Mutating an antibody Fv against an ArsR family regulator

The target is a DNA-binding transcriptional regulator of the ArsR family, from Sphingomonadaceae.

Target sequence: MKNEMIAVVDRASAFLKALSGRSRFLLLCHLLDGEKSVGELARLTEARDTAVSQQLALLRREGMVAARRDGQMIFYTLASEEARQMLEAMYDLFYKQDAAEVQQVQEAIPA

Starting Fv, numbered sequentially along each chain: VH: QVQLVQSGAEVKKPGASVKVSCKAFGYTFSAYVMHWVRQAPGQGLEWVGFINLDNGLTNYAQKFQGRVTMTRDTSISTAYMELSRLRSDDTAVYYCAREDVDIGGMDIWGQGTMVTVSS VL: DIQMTQSPSSVSASVGDRVTIACRASESVMALLNWYQQRPGKAPQLLIYAASNLHSGVPSRFSGSGSGTDFTLTINSLQPEDFATYYCQQDVIDPITFGGGTKLEIK

Predicted complex (target, then binder):
Amino acid sequence: MKNEMIAVVDRASAFLKALSGRSRFLLLCHLLDGEKSVGELARLTEARDTAVSQQLALLRREGMVAARRDGQMIFYTLASEEARQMLEAMYDLFYKQDAAEVQQVQEAIPA
Amino acid sequence: QVQLVQSGAEVKKPGASVKVSCKAFGYTFSAYVMHWVRQAPGQGLEWVGFINLDNGLTNYAQKFQGRVTMTRDTSISTAYMELSRLRSDDTAVYYCAREDVDIGGMDIWGQGTMVTVSS
Amino acid sequence: DIQMTQSPSSVSASVGDRVTIACRASESVMALLNWYQQRPGKAPQLLIYAASNLHSGVPSRFSGSGSGTDFTLTINSLQPEDFATYYCQQDVIDPITFGGGTKLEIK
């Protein structure tokens, strides 16, 4: 039991390190709905291609993303089901929170 | 000072295994990725695979899949590459190389380990 | 796998010359292209990362350019220590692949 918990904590800690930081988190979020090229990810995150490429290389080494060739293009996908489920849960949590906050602000504004 | 020191040269017969070590000095070992790259005599560089020294994740070039195992012992800052079922065309210098995640290049290389496979 | 093709495979030059080495990828590697120098009997050393950025301590006579599939390493005013083999390397998709090398020899 304790050894299994330590292993889970270590694995979860590695995933949290990979998710830490706005740019990495945003890149992974944009991969939830399908694979994307570096150029697409750069536009979606408003970042330079080189910066996105360097972050994707790190994420490949963490096991979070995989690169796939399709003709002359390279596409990135999420490579870990655990990461997908965690990202989806976190996204849903913060989306619901943001939606509730927007509704409260709209209800407080006089007509 | 930052460096990687590899184990000494090995002479093996076909069918044997070899385990090469790579000890890191002067930096936080587990914060990096370690690549293994080989070079046959008079030939170019060939990637064997990597190990993430933090979480132990490995990925190997397909031609080595099933014959290579990369491990690490973080307590002594040492990475290992074991290659089994050796063939004469595995004769090469084997390098360990650290990946700098900030630049994405292999910035620190070991001195190389010559592995000779002869019958 | 992404194949990296270097040309020329060897070049003879004199101290003070300008040399250009080409590297072509079979697919776009964007700017994830590194250059290494390997002196005889030594391990490779990183020269250029991300196509055009000089690694720490690399003399300014070295420069890299290109993106996508076509890349160039240029050495201005060759020095005796520059006679070595040069390799390009992509890091966009596993397996990581290197060019076949360009051996720079003294004329």

All structures and outcomes here are computed predictions, with no measured affinities behind them.

What does heavy Leu57→Lys do to the starting design?

Prediction: The mutation is expected to reduce affinity. Heavy Leu57, in CDR-H2, only grazes the target from Arg60 to Gly63. With lysine, the antibody cannot be placed reliably on the target, so its new contacts are unknown. A positive charge may be unwelcome near target Arg60 and Arg61. The starting design remains the current lead.

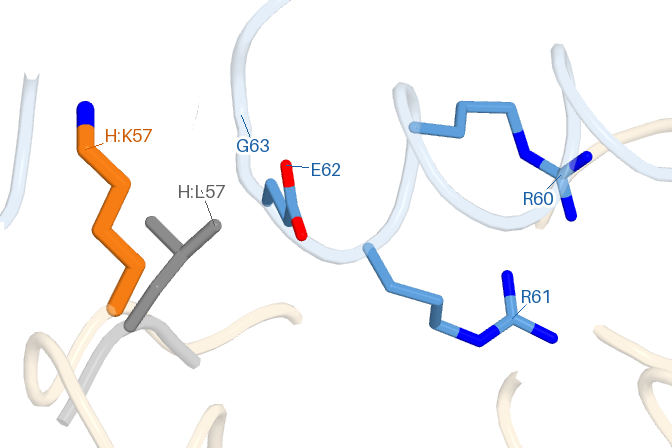
Heavy Leu57→Lys, with the old side chain in gray, the new one in orange, and target Arg60, Arg61, Glu62 and Gly63 in blue. Only one of the repeated predictions is pictured each time, with dashes for its possible hydrogen bonds; the text goes by what most predictions agree on, which may be fewer bonds.

How does light Asp94→Trp fare?

Prediction: The predicted effect is negative. Light Asp94, in CDR-L3, forms salt bridges with target Arg60 and Arg61. The variant yields no dependable structure of the complex, but tryptophan is bulky and neutral, so losing the charge pairing is a likely cause.

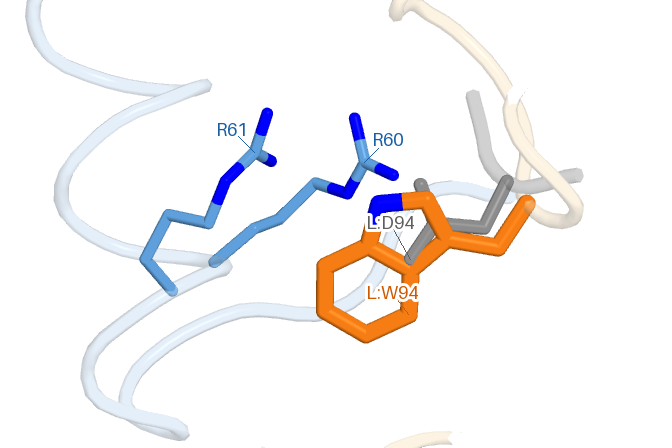
Light Asp94→Trp beside target Arg60 and Arg61.

What happens with heavy Leu57→Gly?

Prediction: Affinity is expected to fall. Glycine removes the side chain that brushes target Arg60 through Gly63, and the binding arrangement becomes uncertain. Since lysine also does worse here, leucine may help shape CDR-H2; its faint target contacts alone do not explain the results.

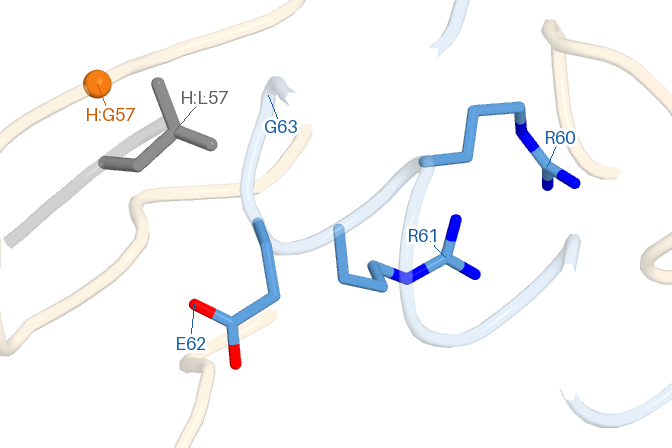
Heavy Leu57→Gly near target Arg60, Arg61, Glu62 and Gly63.

What comes of combining heavy Phe50→Leu, heavy Asp54→Asn and light Ile96→Phe?

Prediction: Together they are expected to reduce affinity. In the current lead, heavy Phe50 rests against target Arg61 and heavy Asp54 forms a salt bridge with target Lys17, both from CDR-H2. Light Ile96, in CDR-L3, just reaches target Arg61. The variant gives up an aromatic face at the first position and a charge at the second, and adds bulk at the third. Its placement is unreliable, and this comparison cannot divide the blame.

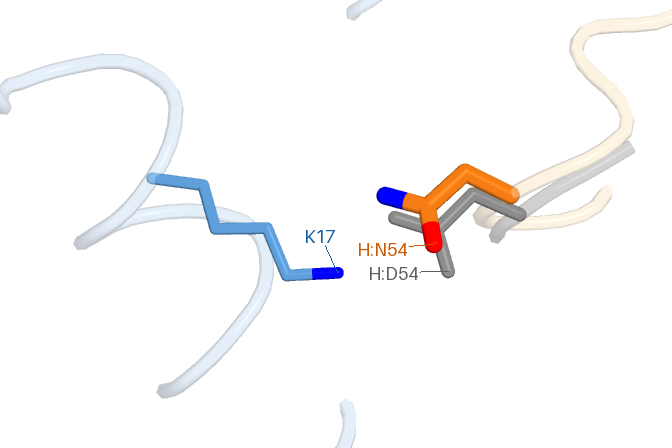
Heavy Asp54→Asn near target Lys17, with the variant overlaid on the current lead's pose.

How does heavy Asn52→Asp compare with the current lead?

Prediction: Its predicted effect is negative. Heavy Asn52, in CDR-H2, hydrogen-bonds to the backbone of target Arg61. Aspartate has a similar shape but lacks the amide's hydrogen-bond donor, and it brings negative charge near target Glu62. Either could matter, though there is no trustworthy model of the variant complex to check.

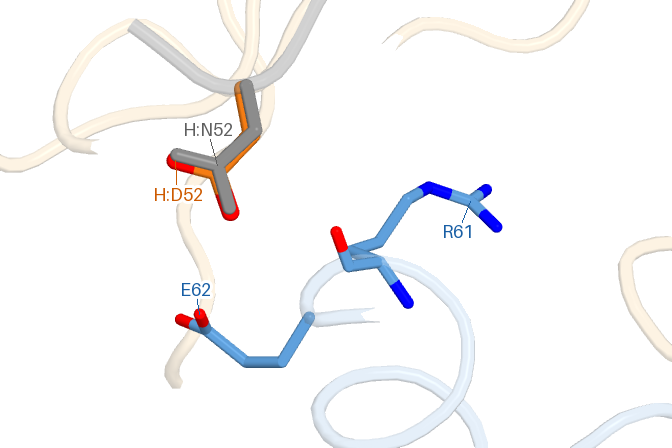
Heavy Asn52→Asp with target Arg61 and Glu62, the variant superimposed on the current lead's pose.

What is the effect of light Ile96→Trp?

Prediction: Tryptophan is expected to reduce affinity. Light Ile96 makes only marginal contact with target Arg61, and enlarging it leaves the complex poorly defined. A marginal contact need not mean spare room: the large ring may crowd the antibody residues around that arginine.

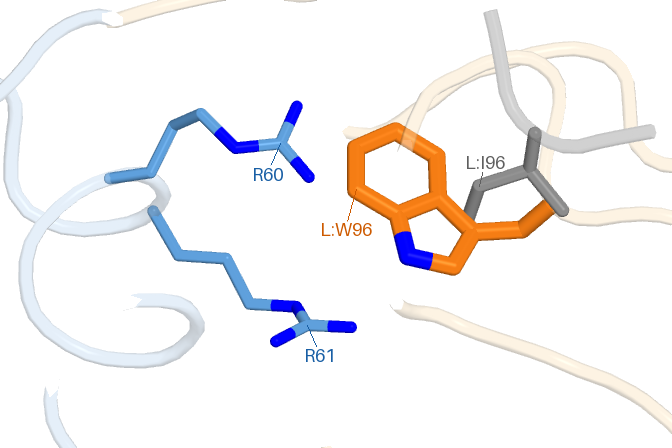
Light Ile96→Trp next to target Arg60 and Arg61.

And light Ile96→Phe on its own?

Prediction: The predicted effect is again negative. No reliable contacts emerge to replace isoleucine's slight touch on target Arg61. Both aromatic replacements do worse, suggesting that the position suits a smaller, aliphatic side chain. This mutation could account for the earlier triple variant's decline, although that does not clear the two heavy-chain mutations.

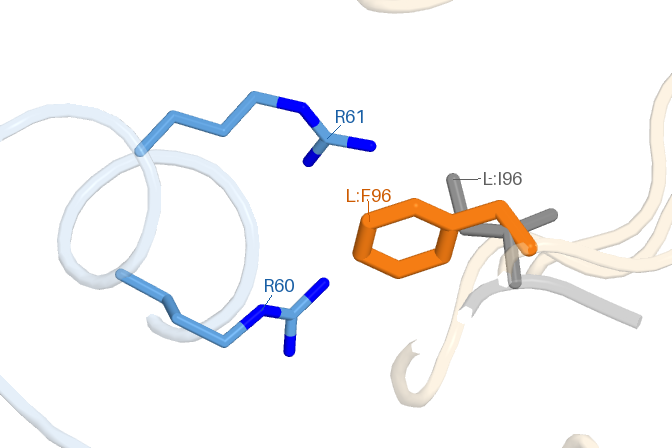
Light Ile96→Phe next to target Arg60 and Arg61.

What follows from heavy Val33→Tyr, light Val92→Phe and light Ile93→Asp together?

Prediction: This combination is expected to reduce affinity. Heavy Val33, in CDR-H1, sits against target Arg61. In CDR-L3, light Val92 meets target Ile74, and light Ile93 lies along target Ala67 and Arg68, all strand residues. Larger rings and a new charge could each disturb this packing, but the variant's contacts are unresolved and no single cause can be assigned.

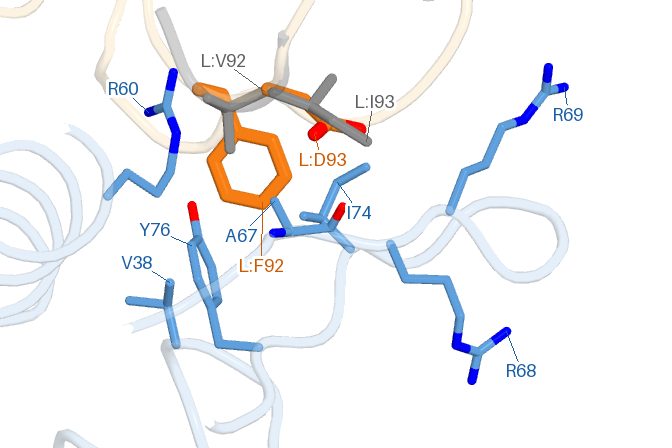
Light Val92→Phe and Ile93→Asp, overlaid on the current lead's pose, among target residues including Ala67, Arg68, Arg69 and Ile74.

What does light Val92→Phe do alone?

Prediction: It has a negative predicted effect. Valine offers a compact, nonpolar surface to target Ile74, whereas the phenylalanine variant finds no convincing fit. Both side chains are hydrophobic, so size or shape is the more likely problem.

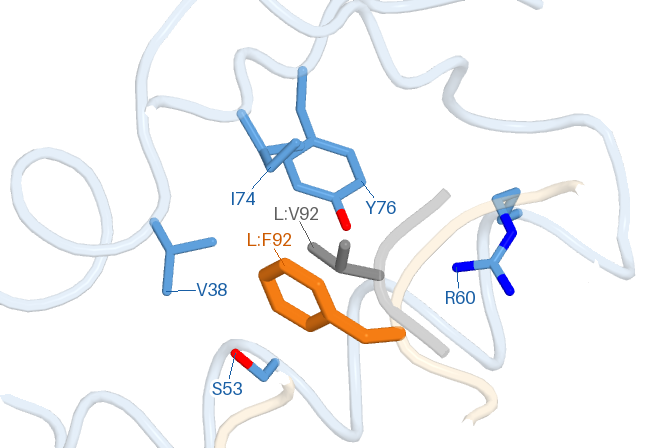
Light Val92→Phe among target Val38, Ser53, Arg60, Ile74 and Tyr76.

How does the design respond to light Asp94→Lys?

Prediction: Reduced affinity is expected. The mutation reverses the charge of a residue that pairs with target Arg60 and Arg61. The resulting complex is too uncertain to inspect, but repulsion is plausible. Taken with the tryptophan result, this points to a need for an acidic side chain.

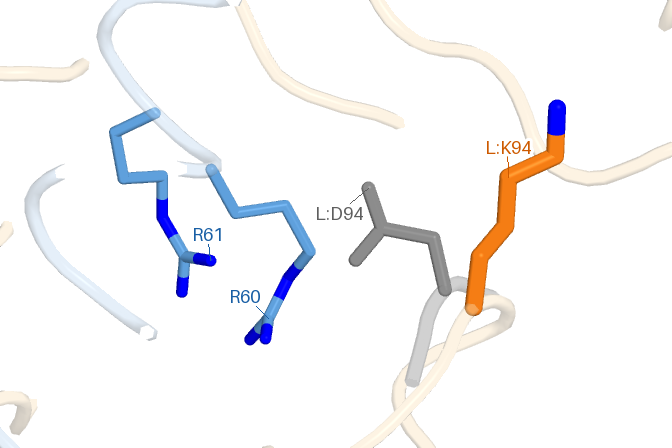
Light Asp94→Lys beside target Arg60 and Arg61.

What about light Val92→Trp?

Prediction: The predicted effect is negative. Valine's contact with target Ile74 gives way to an undetermined binding arrangement, as it does with phenylalanine. The two results suggest that there is too little space here for an aromatic ring.

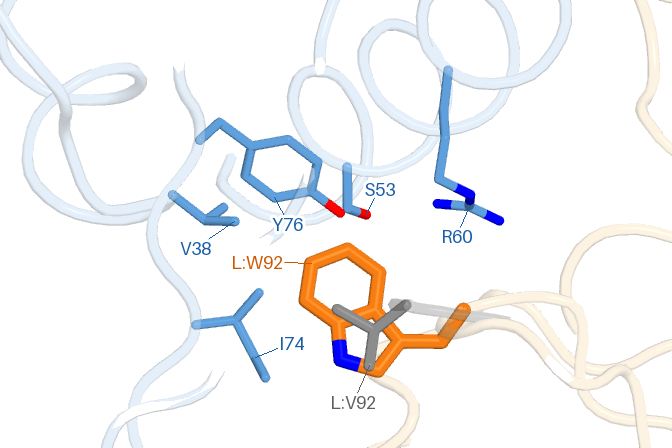
Light Val92→Trp among target Val38, Ser53, Arg60, Ile74 and Tyr76.

What results from heavy Asn55→Lys?

Prediction: This mutation is expected to reduce affinity. Heavy Asn55, in CDR-H2, lightly brushes target Glu62. Lysine could in principle pair with that glutamate, but no credible complex emerges, and the contacts do not explain why. The starting design is still the current lead.

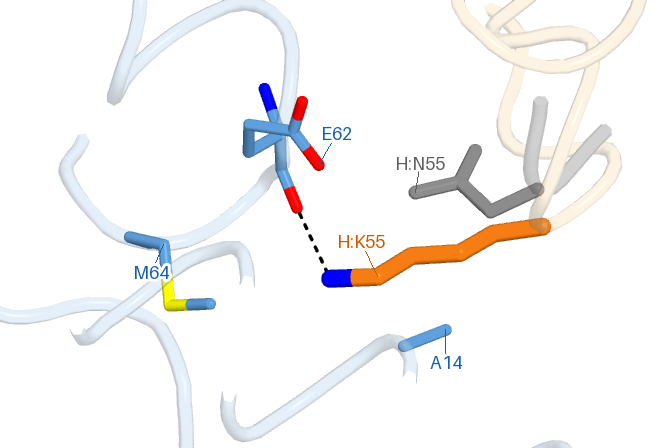
Heavy Asn55→Lys near target Ala14, Glu62 and Met64.

How do heavy Val101→Leu, heavy Gly104→Leu and light Leu32→Asn fare together?

Prediction: They are expected to enhance affinity greatly. In CDR-H3, heavy Val101 scarcely reaches target Leu58, while the longer leucine settles against target Leu58 and Arg61. Heavy Gly104 has no consistent target contact, while leucine there covers target Gln54, Ala57 and Leu58. In CDR-L1, light Leu32 simply leans on target Ser53; asparagine keeps that contact and adds hydrogen bonds to target Ser53, including its backbone, and Gln54.

Elsewhere, heavy Asn52 gains a hydrogen bond to target Glu62, the light Asp1 backbone gains one to target Arg69, and light Ala31 meets target Thr50. Light Asp94 loses its salt bridge to target Arg61. The gain probably reflects a better match to the target helix, with leucines over its nonpolar patch and an amide at its polar groups, but no mutation can be credited separately. All three are carried forward in the new current lead.

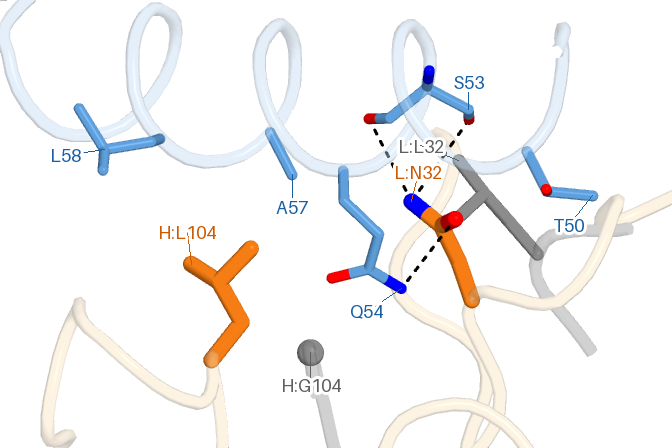
Light Leu32→Asn and heavy Gly104→Leu with target Thr50, Ser53, Gln54, Ala57 and Leu58.

What does heavy Leu104→Met do to this lead?

Prediction: Affinity is expected to stay about the same. Methionine keeps leucine's contacts with target Gln54, Ala57 and Leu58 and also reaches target Arg61, while heavy Leu57 comes against target Glu62. Either hydrophobic side chain seems able to cover the patch, and the extra contacts bring no clear benefit. The current lead keeps leucine.

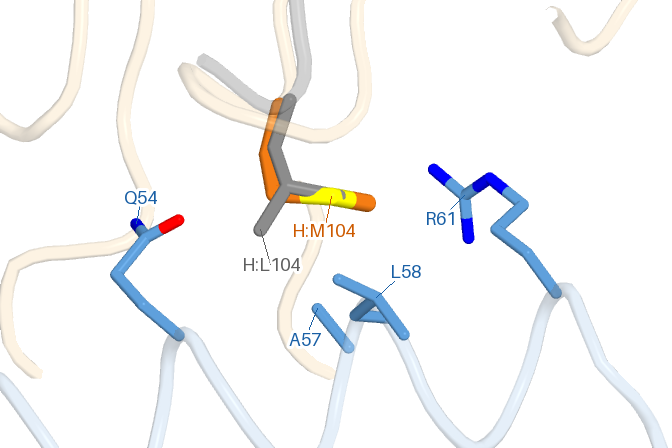
Heavy Leu104→Met with target Gln54, Ala57, Leu58 and Arg61.

What happens with light Asp94→Glu?

Prediction: The predicted effect is positive. In the current lead, light Asp94 forms a salt bridge only with target Arg60. Glutamate lies against that arginine and pairs with both it and target Arg61, probably because its extra methylene carries the same charge farther. The light Asp1 hydrogen bond to target Arg69 and the light Ile93 contact with target Arg68 are lost, yet the variant comes out ahead and becomes the current lead.

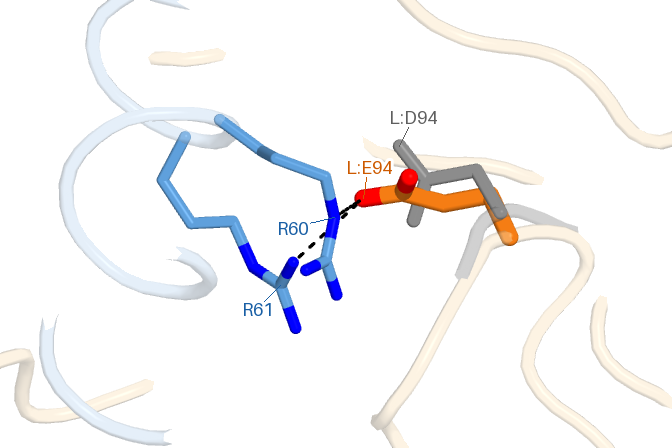
Light Asp94→Glu beside target Arg60 and Arg61.

How does heavy Asp54→Gly fare?

Prediction: Glycine is expected to enhance affinity. In the current lead, heavy Asp54 rests on target Ala14, without the salt bridge to target Lys17 seen at the start. Glycine itself only skims target Arg11, but heavy Ser30 gains a hydrogen bond to target Asp10, heavy Asn55 meets target Arg11, and heavy Leu101 reaches target Glu62. Removing an unpaired charge, or freeing the backbone, may let the nearby loops settle closer. This mutation is kept.

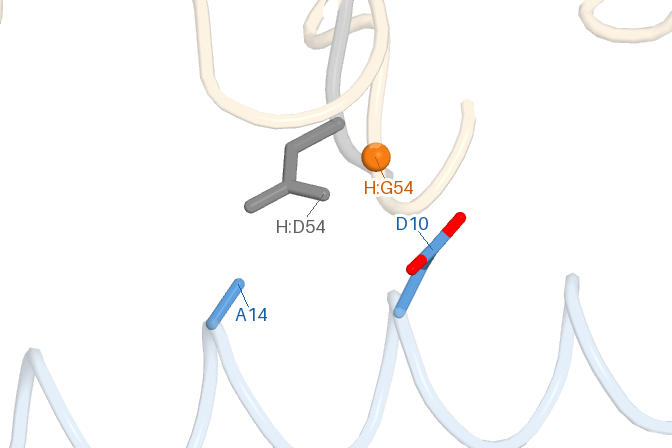
Heavy Asp54→Gly near target Asp10 and Ala14.

The best design in the series carries heavy Asp54→Gly, Val101→Leu and Gly104→Leu with light Leu32→Asn and Asp94→Glu. It is predicted to bind far better than the starting design, and its interface is modelled with confidence.

Final sequence: VH: QVQLVQSGAEVKKPGASVKVSCKAFGYTFSAYVMHWVRQAPGQGLEWVGFINLGNGLTNYAQKFQGRVTMTRDTSISTAYMELSRLRSDDTAVYYCAREDLDILGMDIWGQGTMVTVSS VL: DIQMTQSPSSVSASVGDRVTIACRASESVMANLNWYQQRPGKAPQLLIYAASNLHSGVPSRFSGSGSGTDFTLTINSLQPEDFATYYCQQDVIEPITFGGGTKLEIK

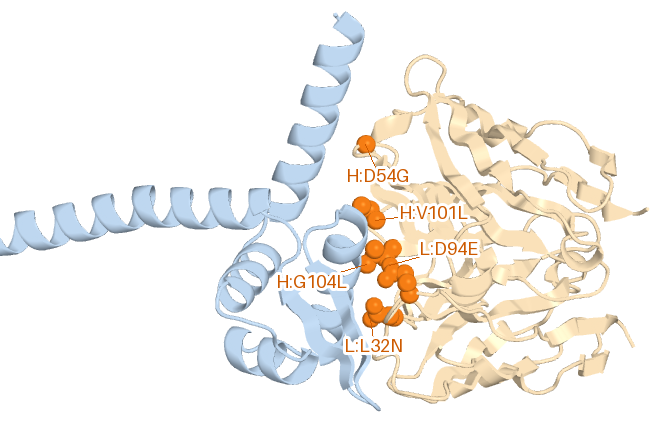
The whole final complex, with the target in pale blue, the antibody in pale orange, and side chains that differ from the start as orange spheres.

The predictions favor a binder built around target Arg60 and Arg61. Light Asp91 and Glu94 form salt bridges with both, heavy Glu99 pairs with target Arg61, and heavy Val33 and Phe50 flank that same arginine. At light position 94, an acid is preferred, with glutamate ahead of aspartate. Along the same target helix, the favored combination is hydrophobic side chains over Leu58 (heavy Leu101, with leucine or methionine at heavy 104) and a hydrogen-bonding amide, light Asn32, at target Ser53 and Gln54.

Toward the edges, the favored design has aliphatic light Val92 and Ile93 on the target's strands, light Glu27 paired with target Arg69, and glycine at heavy 54. Heavy Asn52 and Asn55 supply neutral hydrogen-bonding groups around target Arg61 and Glu62. The predictions argue against aromatic rings at light 92 or 96, loss of the negative charge at light 94, aspartate at heavy 52, lysine at heavy 55, and lysine or glycine in place of heavy Leu57.